# Antibody Fv variants against Csm2

The target was the CRISPR system Cms protein Csm2, from Lactobacillales.

Target sequence: MATLTTSNYIDKAEKVFDDHWLINNLTTSQIRKLLNLTSRLYDESKVKSYEQLEESINYLRVQFLYQAGRESAVKTLVERANLIEAVKEIKDIDSLRLFSRYMEALVAYHRYKGGED

Starting Fv, with the heavy (H:) and light (L:) chains each numbered sequentially: VH: EVQLLESGGGLVQPGGSLRLSCAASGFSKRSRGSSWVRQAPGKGLEWVSSIGGKGGATYYADSVKGRFTISRDNSKNTLYLQMNSLRAEDTAVYYCARFGRVSDPGSLDSVVWGQGTTVTVSS VL: QAVLTQPASLSASPGASASLTCTLRSGINVGEMIIYWYQQKPGSPPQYLLRYYSDSVKQQGSGVPSRFSGSKDASANAGILLISGLQSEDEADYYCMISDKTSEVFGGGTKLTVL

Predicted structure:
């Protein structure tokens, strides 16, 4: 049911980058832009409650869709990684942390499999 | 505008070596992934090797691993395929294919193929 | 067991539609794959037609007419290339391709005859 779990998010990130086109056409800066949006919110969660962050977390969907609308490689990432649905499932700080770790795993696998800028 | 031109094919004996080149022109400065694909006479397309835009990731078909090496020189905008220990089954037309950037809006992911260079491995 | 299976040949009349299938072997889910399509005319190099992942993530090759389109048939585990309004110049070999882990894999190709 849940898109991401503590037991599956690393394997899901690996599978996203089984595709050579995506590895070769998505840039490090493109995927890091999405990670930075997420990481900033997770860092704020150390001093703010989920309720204080909820609107900003929901707005991640808009920010991801905007980046996806600009670049086909980002659109492909957003759909293959199921990022919009995963963001919709963020409902507390623990799920925000899990999503942030998923984004880190995506960056790591992109670089590990030869993705470049 | 956008062109790929392969060279370096020829007739070679089994066990021999050849180095193929693929010169690119008209592409944007942003380096993208490139591939070699071959086609034996009367046969379909067979992927041979791929390389990431800056040369960090390389991939090879099982049939060529250990014998072929893909590389690129981005200062010369050129893709290479070093082919060693050639076998009769390597006889084919070798194409390079590269993701191109088209200046037209909304068409950033085009794939461009070269005209091919023929490799014949025969004694 | 071939990774991608295409029928060897297909015939269709001018003005009709042709539906070219690219079936993935058991263990590879078409829903997870970007399907690439190439056209090759006799004596010429292949040419990129399009790629298809979903209706929202797809891309038409430069200069490729809109009558070429991609789709998927999940129940058949297949990618589909649809060519509508067939013209005599559409007579060619058509290859599908996927990228799977460390490999790119082509189908065997379908020879389309327009008669």
């Amino acid at each position: 049911m849940a898109t991401l779990t503590t037991s599956n998010y690393i394997d899901k990130a690996e599978k996203v980058f089984d595709d050579h086109w995506l590895i070769n056409n998505l840039t490090t800066s493109q995927i890091r832009k999405l990670l930075n949006l997420t990481s900033r919110l997770y860092d704020e969660s150390k001093v703010k409650s989920y309720e204080q962050l909820e609107e900003s977390i929901n707005y991640l969907r808009v920010q991801f869709l905007y980046q996806a609308g600009r670049e086909s490689a980002v659109k492909t990432l957003v759909e293959r990684a199921n990022l919009i649905e995963a963001v919709k499932e963020i409902k507390d700080i623990d799920s925000l942390r899990l999503f942030s770790r998923y984004m880190e795993a995506l960056v790591a696998y992109h670089r590990y499999k030869g993705g470049e800028d | 505008e956008v062109q790929l031109l392969e060279s370096g094919g020829g007739l070679v004996q089994p066990g021999g070596s050849l180095r193929l080149s693929c010169a690119a022109s008209g592409f944007s400065k942003r380096s993208r992934g490139s591939s070699w694909v071959r086609q034996a006479p009367g046969k379909g397309l067979e992927w041979v090797s791929s390389i990431g835009g800056k040369g960090g990731a390389t991939y090879y078909a099982d049939s060529v691993k250990g014998r072929f090496t893909i590389s690129r020189d981005n200062s010369k905008n050129t893709l290479y395929l070093q082919m060693n220990s050639l076998r009769a089954e390597d006889t084919a037309v070798y194409y390079c294919a590269r993701f191109g950037r088209v200046s037209d809006p909304g068409s950033l992911d085009s794939v461009v193929w070269g005209q091919g260079t023929t490799v014949t491995v025969s004694s | 067991q071939a990774v991608l299976t295409q029928p060897a040949s297909l015939s269709a009349s001018p003005g009709a539609s042709a539906s070219l299938t690219c079936t993935l072997r058991s263990g590879i889910n078409v829903g997870e794959m970007i399907i690439y399509w190439y056209q090759q005319k006799p004596g010429s190099p292949p040419q990129y037609l399009l790629r298809y992942y979903s209706d929202s993530v797809k891309q038409q090759g430069s200069g490729v007419p809109s009558r070429f389109s991609g789709s998927k048939d999940a129940s058949a585990n297949a990618g589909i290339l649809l060519i509508s309004g067939l013209q005599s110049e559409d007579e060619a070999d058509y290859y599908c391709m996927i990228s799977d882990k460390t490999s790119e894999v082509f189908g065997g190709g379908t020879k389309l005859t327009v008669l």

All structures and changes in binding described here were computed predictions, not laboratory measurements.

## Trial 1: A to E at position H:57 and R to W at position L:51

There was reason to expect that these mutations together made binding weaker than in the starting design. H:A57, in CDR-H2, had grazed target K113 and G114, while the framework residue L:R51 had rested against target W21.

The variant could not be placed reliably on the target, so its contacts were unknown. A rigid indole may have fitted poorly where a flexible arginine had been, but the added negative charge could also have been responsible. The starting design remained the running best.

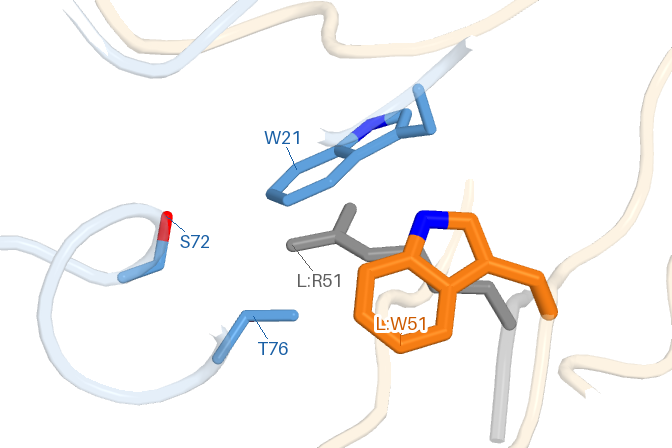
R to W at position L:51, with the old side chain in gray, the new one in orange and target W21, S72 and T76 in blue. Dashes in these pictures mark polar contacts in a single prediction; a bond that most other predictions lack is treated as absent in the text.

## Trial 2: G to M at position H:33 and S to K at position L:99

With both mutations in place, predicted binding was weaker than for the running best. H:G33, in CDR-H1, had only just reached target N24. L:S99, in CDR-L3, had sat against target D19 and H20, hydrogen bonding to the histidine's backbone and side chain.

No dependable bound structure emerged. Both mutations put long side chains where small residues had been, so crowding was plausible at either site. Neither was kept.

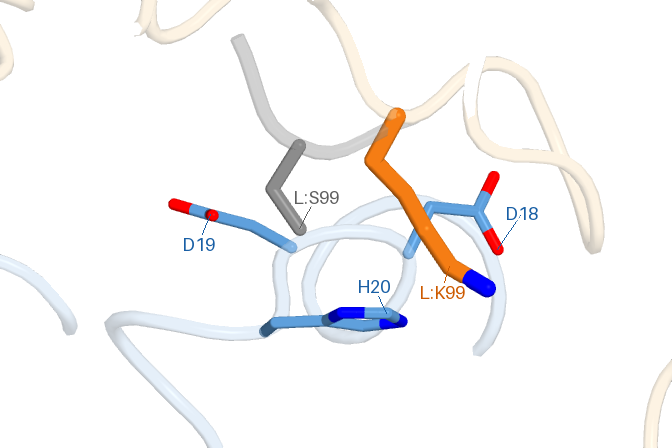
S to K at position L:99, beside target D18, D19 and H20.

## Trial 3: T to S at position L:102

The model suggested that this mutation left affinity higher than before. In CDR-L3, L:T102 had made marginal contact with target H20, and the serine lightly brushed both D18 and H20.

Serine keeps threonine's hydroxyl but lacks its methyl group, which may have let the loop settle more easily, although such faint contacts did not establish a cause. The mutation was carried forward.

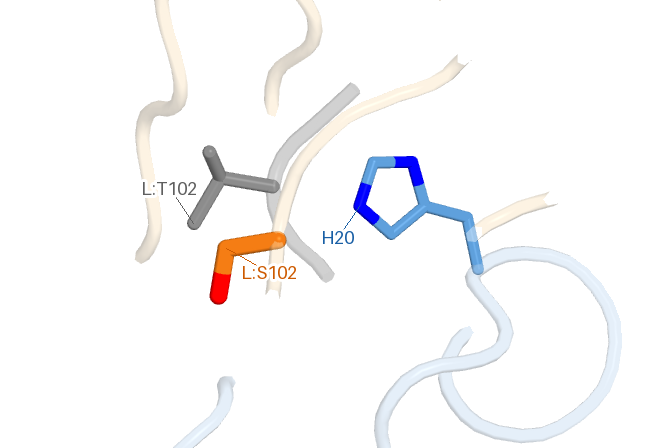
T to S at position L:102, beside target H20.

## Trial 4: Y to M at position L:36 and S to G at position L:99

This pair came back with predicted affinity far down. L:Y36, in CDR-L1, had hydrogen bonded to target D19 and leaned on W21. In the running best, L:S99 lay against target D19 and bonded to the backbone of H20.

The variant's placement was too uncertain to read contacts from. Each mutation removed a hydroxyl, so a loss of polar anchoring along target D19 to W21 was a reasonable inference, though their shares could not be separated. Both were dropped.

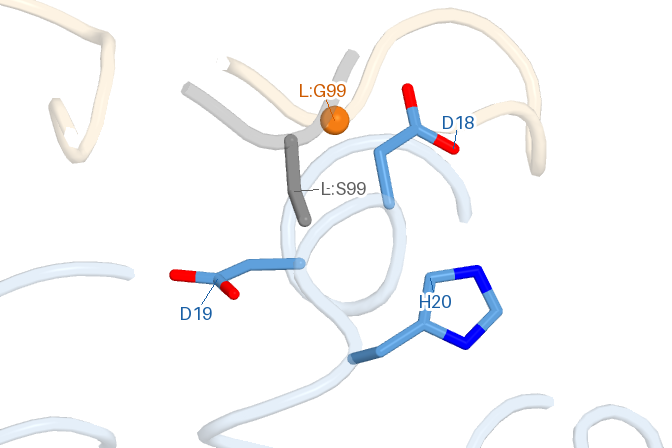
S to G at position L:99, with target D18, D19 and H20.

## Trial 5: V to S at position L:57

Per the model, binding after this mutation moved downward relative to the running best. L:V57, in CDR-L2, had nestled against K75, T76 and E79 on a target helix. Serine exchanged that packing for a hydrogen bond to T76, and L:I34 gained contact with target R80.

Charged and polar residues also have hydrocarbon portions, which a branched valine can cover. The new hydrogen bond, competing with water, probably did not repay that lost cover. Valine stayed.

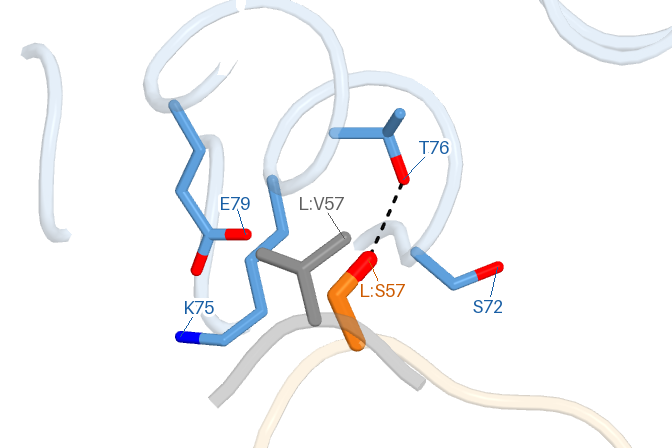
V to S at position L:57, with target S72, K75, T76 and E79.

## Trial 6: Y to F at position L:53 and K to S at position L:101

For this pair, predicted binding was lower. In CDR-L2, L:F53 lay against target E79 and R80, as the tyrosine had. In CDR-L3, L:K101 had skimmed target D18, whereas the serine hydrogen bonded to it through its own backbone. Elsewhere, H:G33 gained a backbone hydrogen bond to target N24, and H:F99 replaced H:Y59 against target H20.

These contacts did not clearly explain the decline. Removing a positive charge near the acidic D18 was one possibility, but the trial isolated neither mutation. The running best was unchanged.

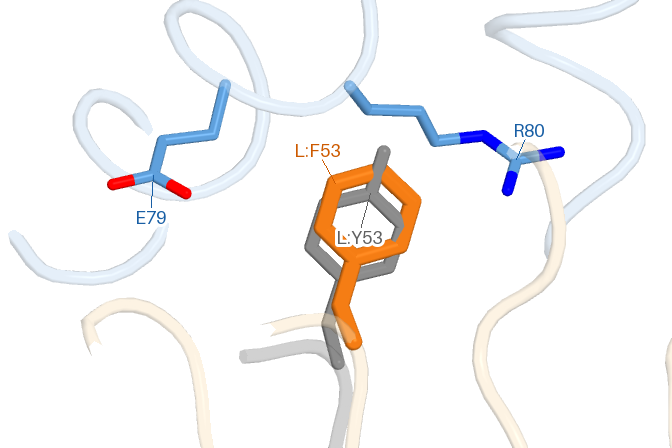
Y to F at position L:53, beside target E79 and R80.

## Trial 7: S to L at position H:50

There was reason to expect that this mutation made binding much stronger. H:S50, in CDR-H2, had scarcely reached target H20, while leucine packed against it.

The larger, nonpolar side chain probably filled space beside the histidine ring that serine had left open. No contacts changed elsewhere, which supported a local explanation. H:L50 joined the running best.

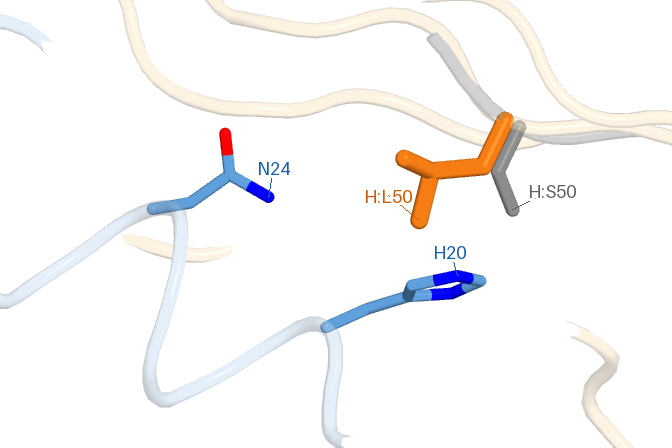
S to L at position H:50, with target H20 and N24.

## Trial 8: R to P at position H:32 and F to Y at position H:99

With these mutations in place, modelled binding was stronger than for the running best. H:R32, in CDR-H1, had brushed target N24 and N25, and proline kept only the faint contact with N24. In CDR-H3, H:F99 had rested on target W21, while tyrosine covered both H20 and W21.

The neighbouring loop residues also engaged. The backbones of H:G100 and H:V102 hydrogen bonded to target N25, and H:R101 bonded to the backbone of N24. In exchange, H:K54 stopped packing against target E116, L:Y36 left W21, and L:E104 lost its hydrogen bond to H20. A better-seated CDR-H3 may have outweighed those losses, through either mutation or both. Both were carried forward.

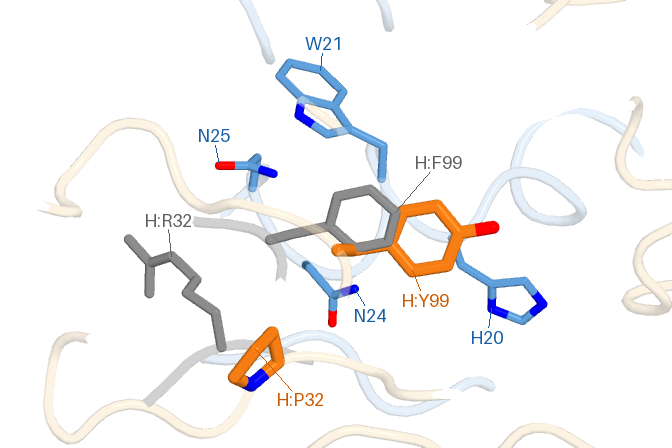
F to Y at position H:99 and R to P at position H:32, with target H20, W21, N24 and N25.

## Trial 9: G to A at position H:52 and S to A at position L:103

The model suggested that this pair raised affinity. H:G52, in CDR-H2, had had no lasting contact with the target, and alanine just reached target K113. Position L:103, in CDR-L3, made no consistent contact before or after.

H:K54 gained a backbone-to-backbone hydrogen bond with target G114 and packed against E116 again. Alanine is less flexible than glycine and may have steadied CDR-H2, although an indirect effect from L:A103 could not be excluded. Both entered the running best.

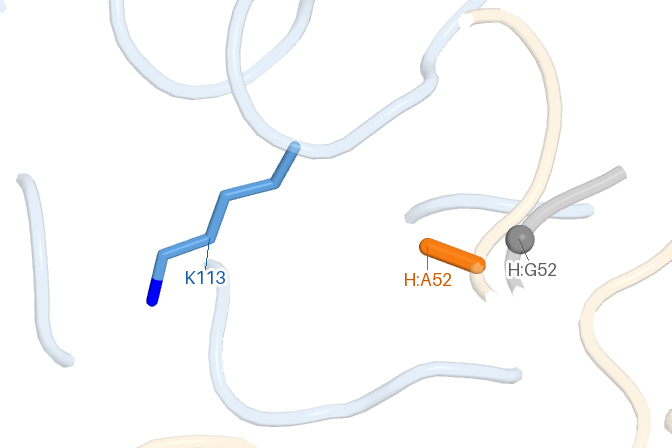
G to A at position H:52, beside target K113.

## Trial 10: E to N at position L:32 and S to T at position L:56

Predicted affinity came back essentially flat for this pair. L:E32, in CDR-L1, had formed a salt bridge with target K15 and a backbone hydrogen bond to R80, and asparagine kept only the latter. In CDR-L2, L:T56 reproduced serine's backbone hydrogen bond to target K75 and its hydrogen bond to E79. The backbone of H:G33 also bonded to target N24.

Either the salt bridge contributed little or the other changes offset its loss. Neither mutation was retained.

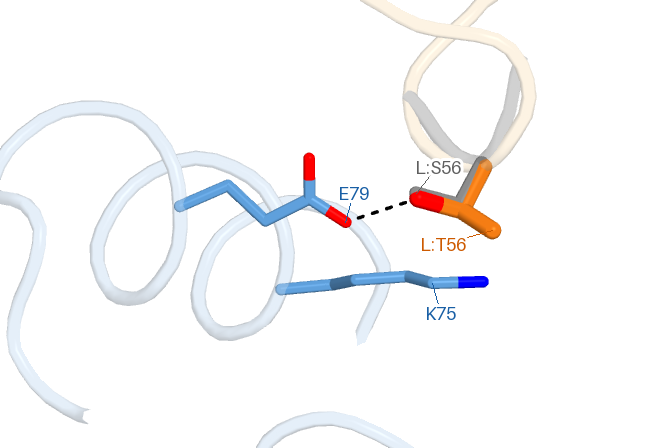
S to T at position L:56, with target K75 and E79.

## Trial 11: I to W at position L:34 and K to S at position L:101

Per the model, binding after these mutations fell relative to the running best. L:I34, in CDR-L1, had packed against target D19 and R80, and tryptophan kept D19 but traded R80 for T76. L:S101 preserved the backbone hydrogen bond to target D18 that lysine by then made. The salt bridge from L:E32 to target K15 disappeared, while H:G33 gained a backbone bond to target N24.

The bulky indole may have shifted CDR-L1, or the lost lysine charge may have mattered, as suspected in trial 6. Both mutations were discarded.

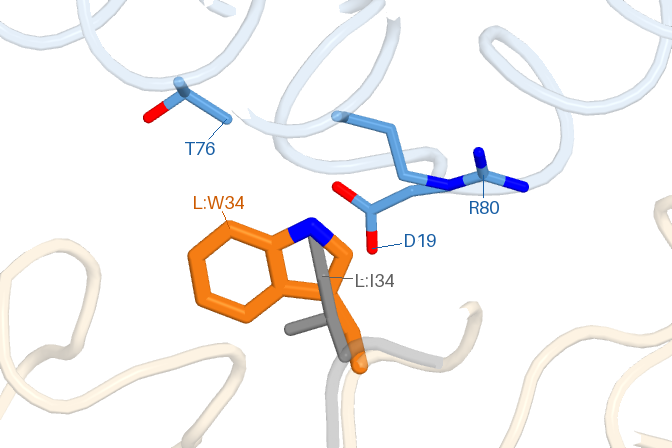
I to W at position L:34, with target D19, T76 and R80.

## Trial 12: E to D at position L:32

For this mutation, computed binding was about steady. Aspartate kept the salt bridge with target K15 and the backbone hydrogen bond to R80, and also packed against K15.

Together with trial 10, this suggested a tolerant position, perhaps because the bond to R80 did not depend on the side chain. The running best kept glutamate.

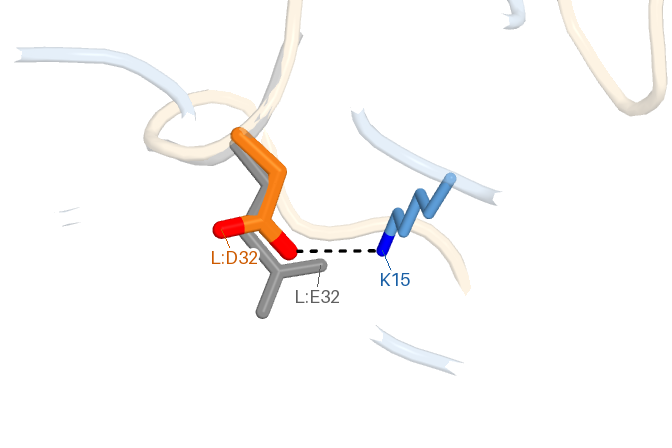
E to D at position L:32, beside target K15.

## Trial 13: Y to F at position L:53

There was reason to expect that this mutation alone made binding neither stronger nor weaker. Both rings lay against target E79 and R80, and L:S99 gained contact with target D18.

The tyrosine hydroxyl therefore seemed dispensable. That pointed to the loss of L:K101 as the likelier cause of the decline in trial 6, although the surrounding design had since changed. Tyrosine stayed.

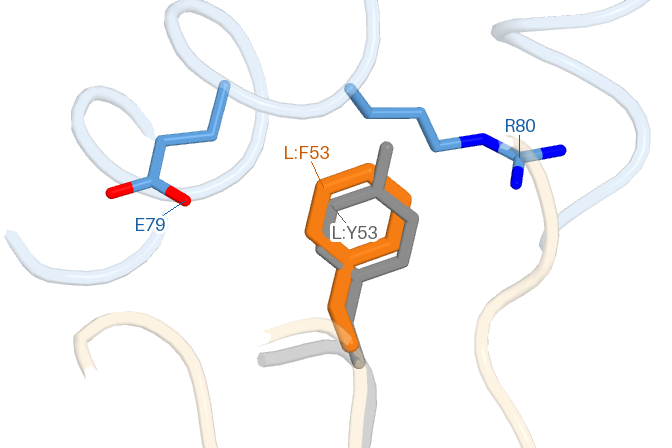
Y to F at position L:53, with target E79 and R80.

## Trial 14: S to F at position L:102

With this mutation in place, predicted binding was far weaker than for the running best. By this stage L:S102 hydrogen bonded to target D18 and H20 through its backbone and to K113 through its hydroxyl. Phenylalanine lost those bonds and simply rested against K113, while H:G33 gained a backbone bond to target N24.

The loss of even the backbone bonds suggested that the ring had pushed CDR-L3 out of position. A tight site would also fit the earlier preference for serine over threonine. Serine was kept.

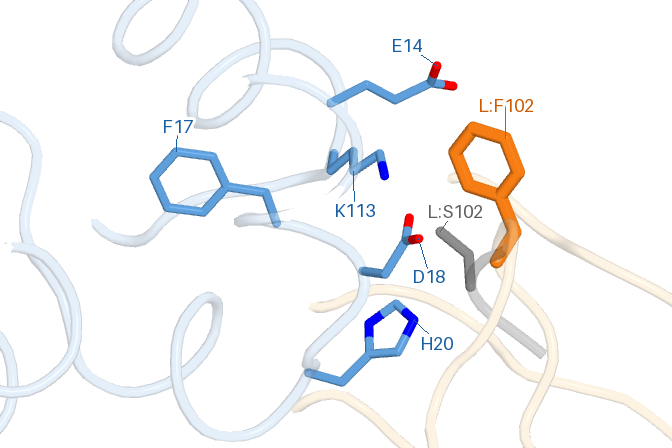
S to F at position L:102, with target E14, F17, D18, H20 and K113.

## Trial 15: M to Q at position L:33

The model suggested that this mutation left affinity about where it was. Methionine and glutamine at this CDR-L1 position both only grazed target R80. L:Y53 gained a hydrogen bond to the backbone of target E79, and L:S99 packed against D18, with no evident benefit.

A side chain so lightly involved could probably be polar or nonpolar at little cost. The mutation was not carried forward.

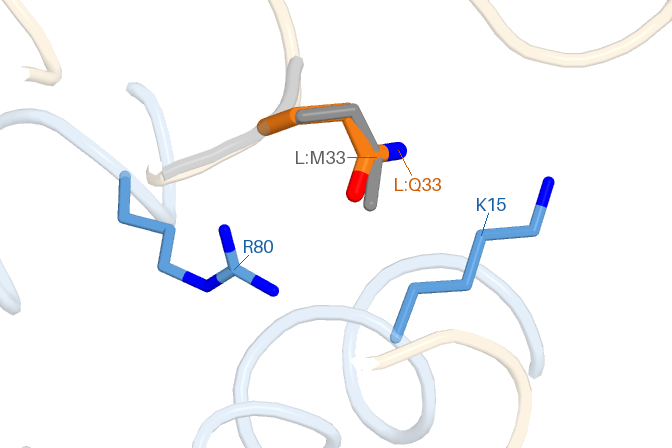
M to Q at position L:33, with target K15 and R80.

## The resulting design

The overall best was the design from trial 9, predicted to bind far more strongly than the start and modelled with a confident interface. It carried H:P32, H:L50, H:A52, H:Y99, L:S102 and L:A103.

Its sequence: VH: EVQLLESGGGLVQPGGSLRLSCAASGFSKRSPGSSWVRQAPGKGLEWVSLIAGKGGATYYADSVKGRFTISRDNSKNTLYLQMNSLRAEDTAVYYCARYGRVSDPGSLDSVVWGQGTTVTVSS VL: QAVLTQPASLSASPGASASLTCTLRSGINVGEMIIYWYQQKPGSPPQYLLRYYSDSVKQQGSGVPSRFSGSKDASANAGILLISGLQSEDEADYYCMISDKSAEVFGGGTKLTVL

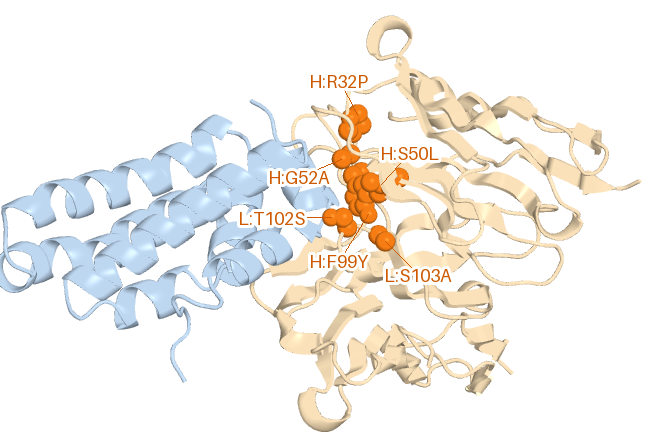
The whole final complex, with the target in pale blue, the binder in pale orange and the side chains that differ from the start as orange spheres.

## What Csm2 wanted from a binder

The predictions favored a close fit around target D18 to N25, especially H20 and W21. The clearest preferences were a nonpolar leucine at H:50, against H20, and a small serine at L:102, bonding to D18, H20 and K113. An aromatic H:Y99 with H:P32, and H:A52 with L:A103, were favored as pairs, accompanied by backbone hydrogen bonds at target N24 and N25 and at G114, respectively.

Along target K75 to R80, the predictions favored nonpolar packing by valine at L:57 and accepted either tyrosine or phenylalanine at L:53. Positions L:32, L:33 and L:56 tolerated the modest changes tried. Paired mutations gave less direct support for keeping L:I34, the hydroxyls of L:Y36 and L:S99, L:R51 against target W21, and the positive L:K101 near D18.

The predictions argued against bulk at L:102, trading the packing at L:57 for a hydrogen bond, and removing the L:36 and L:99 hydroxyls together. Added size was favored where a small residue appeared to leave a gap, and disfavored where it already sat close enough to hydrogen bond along target D18 to H20.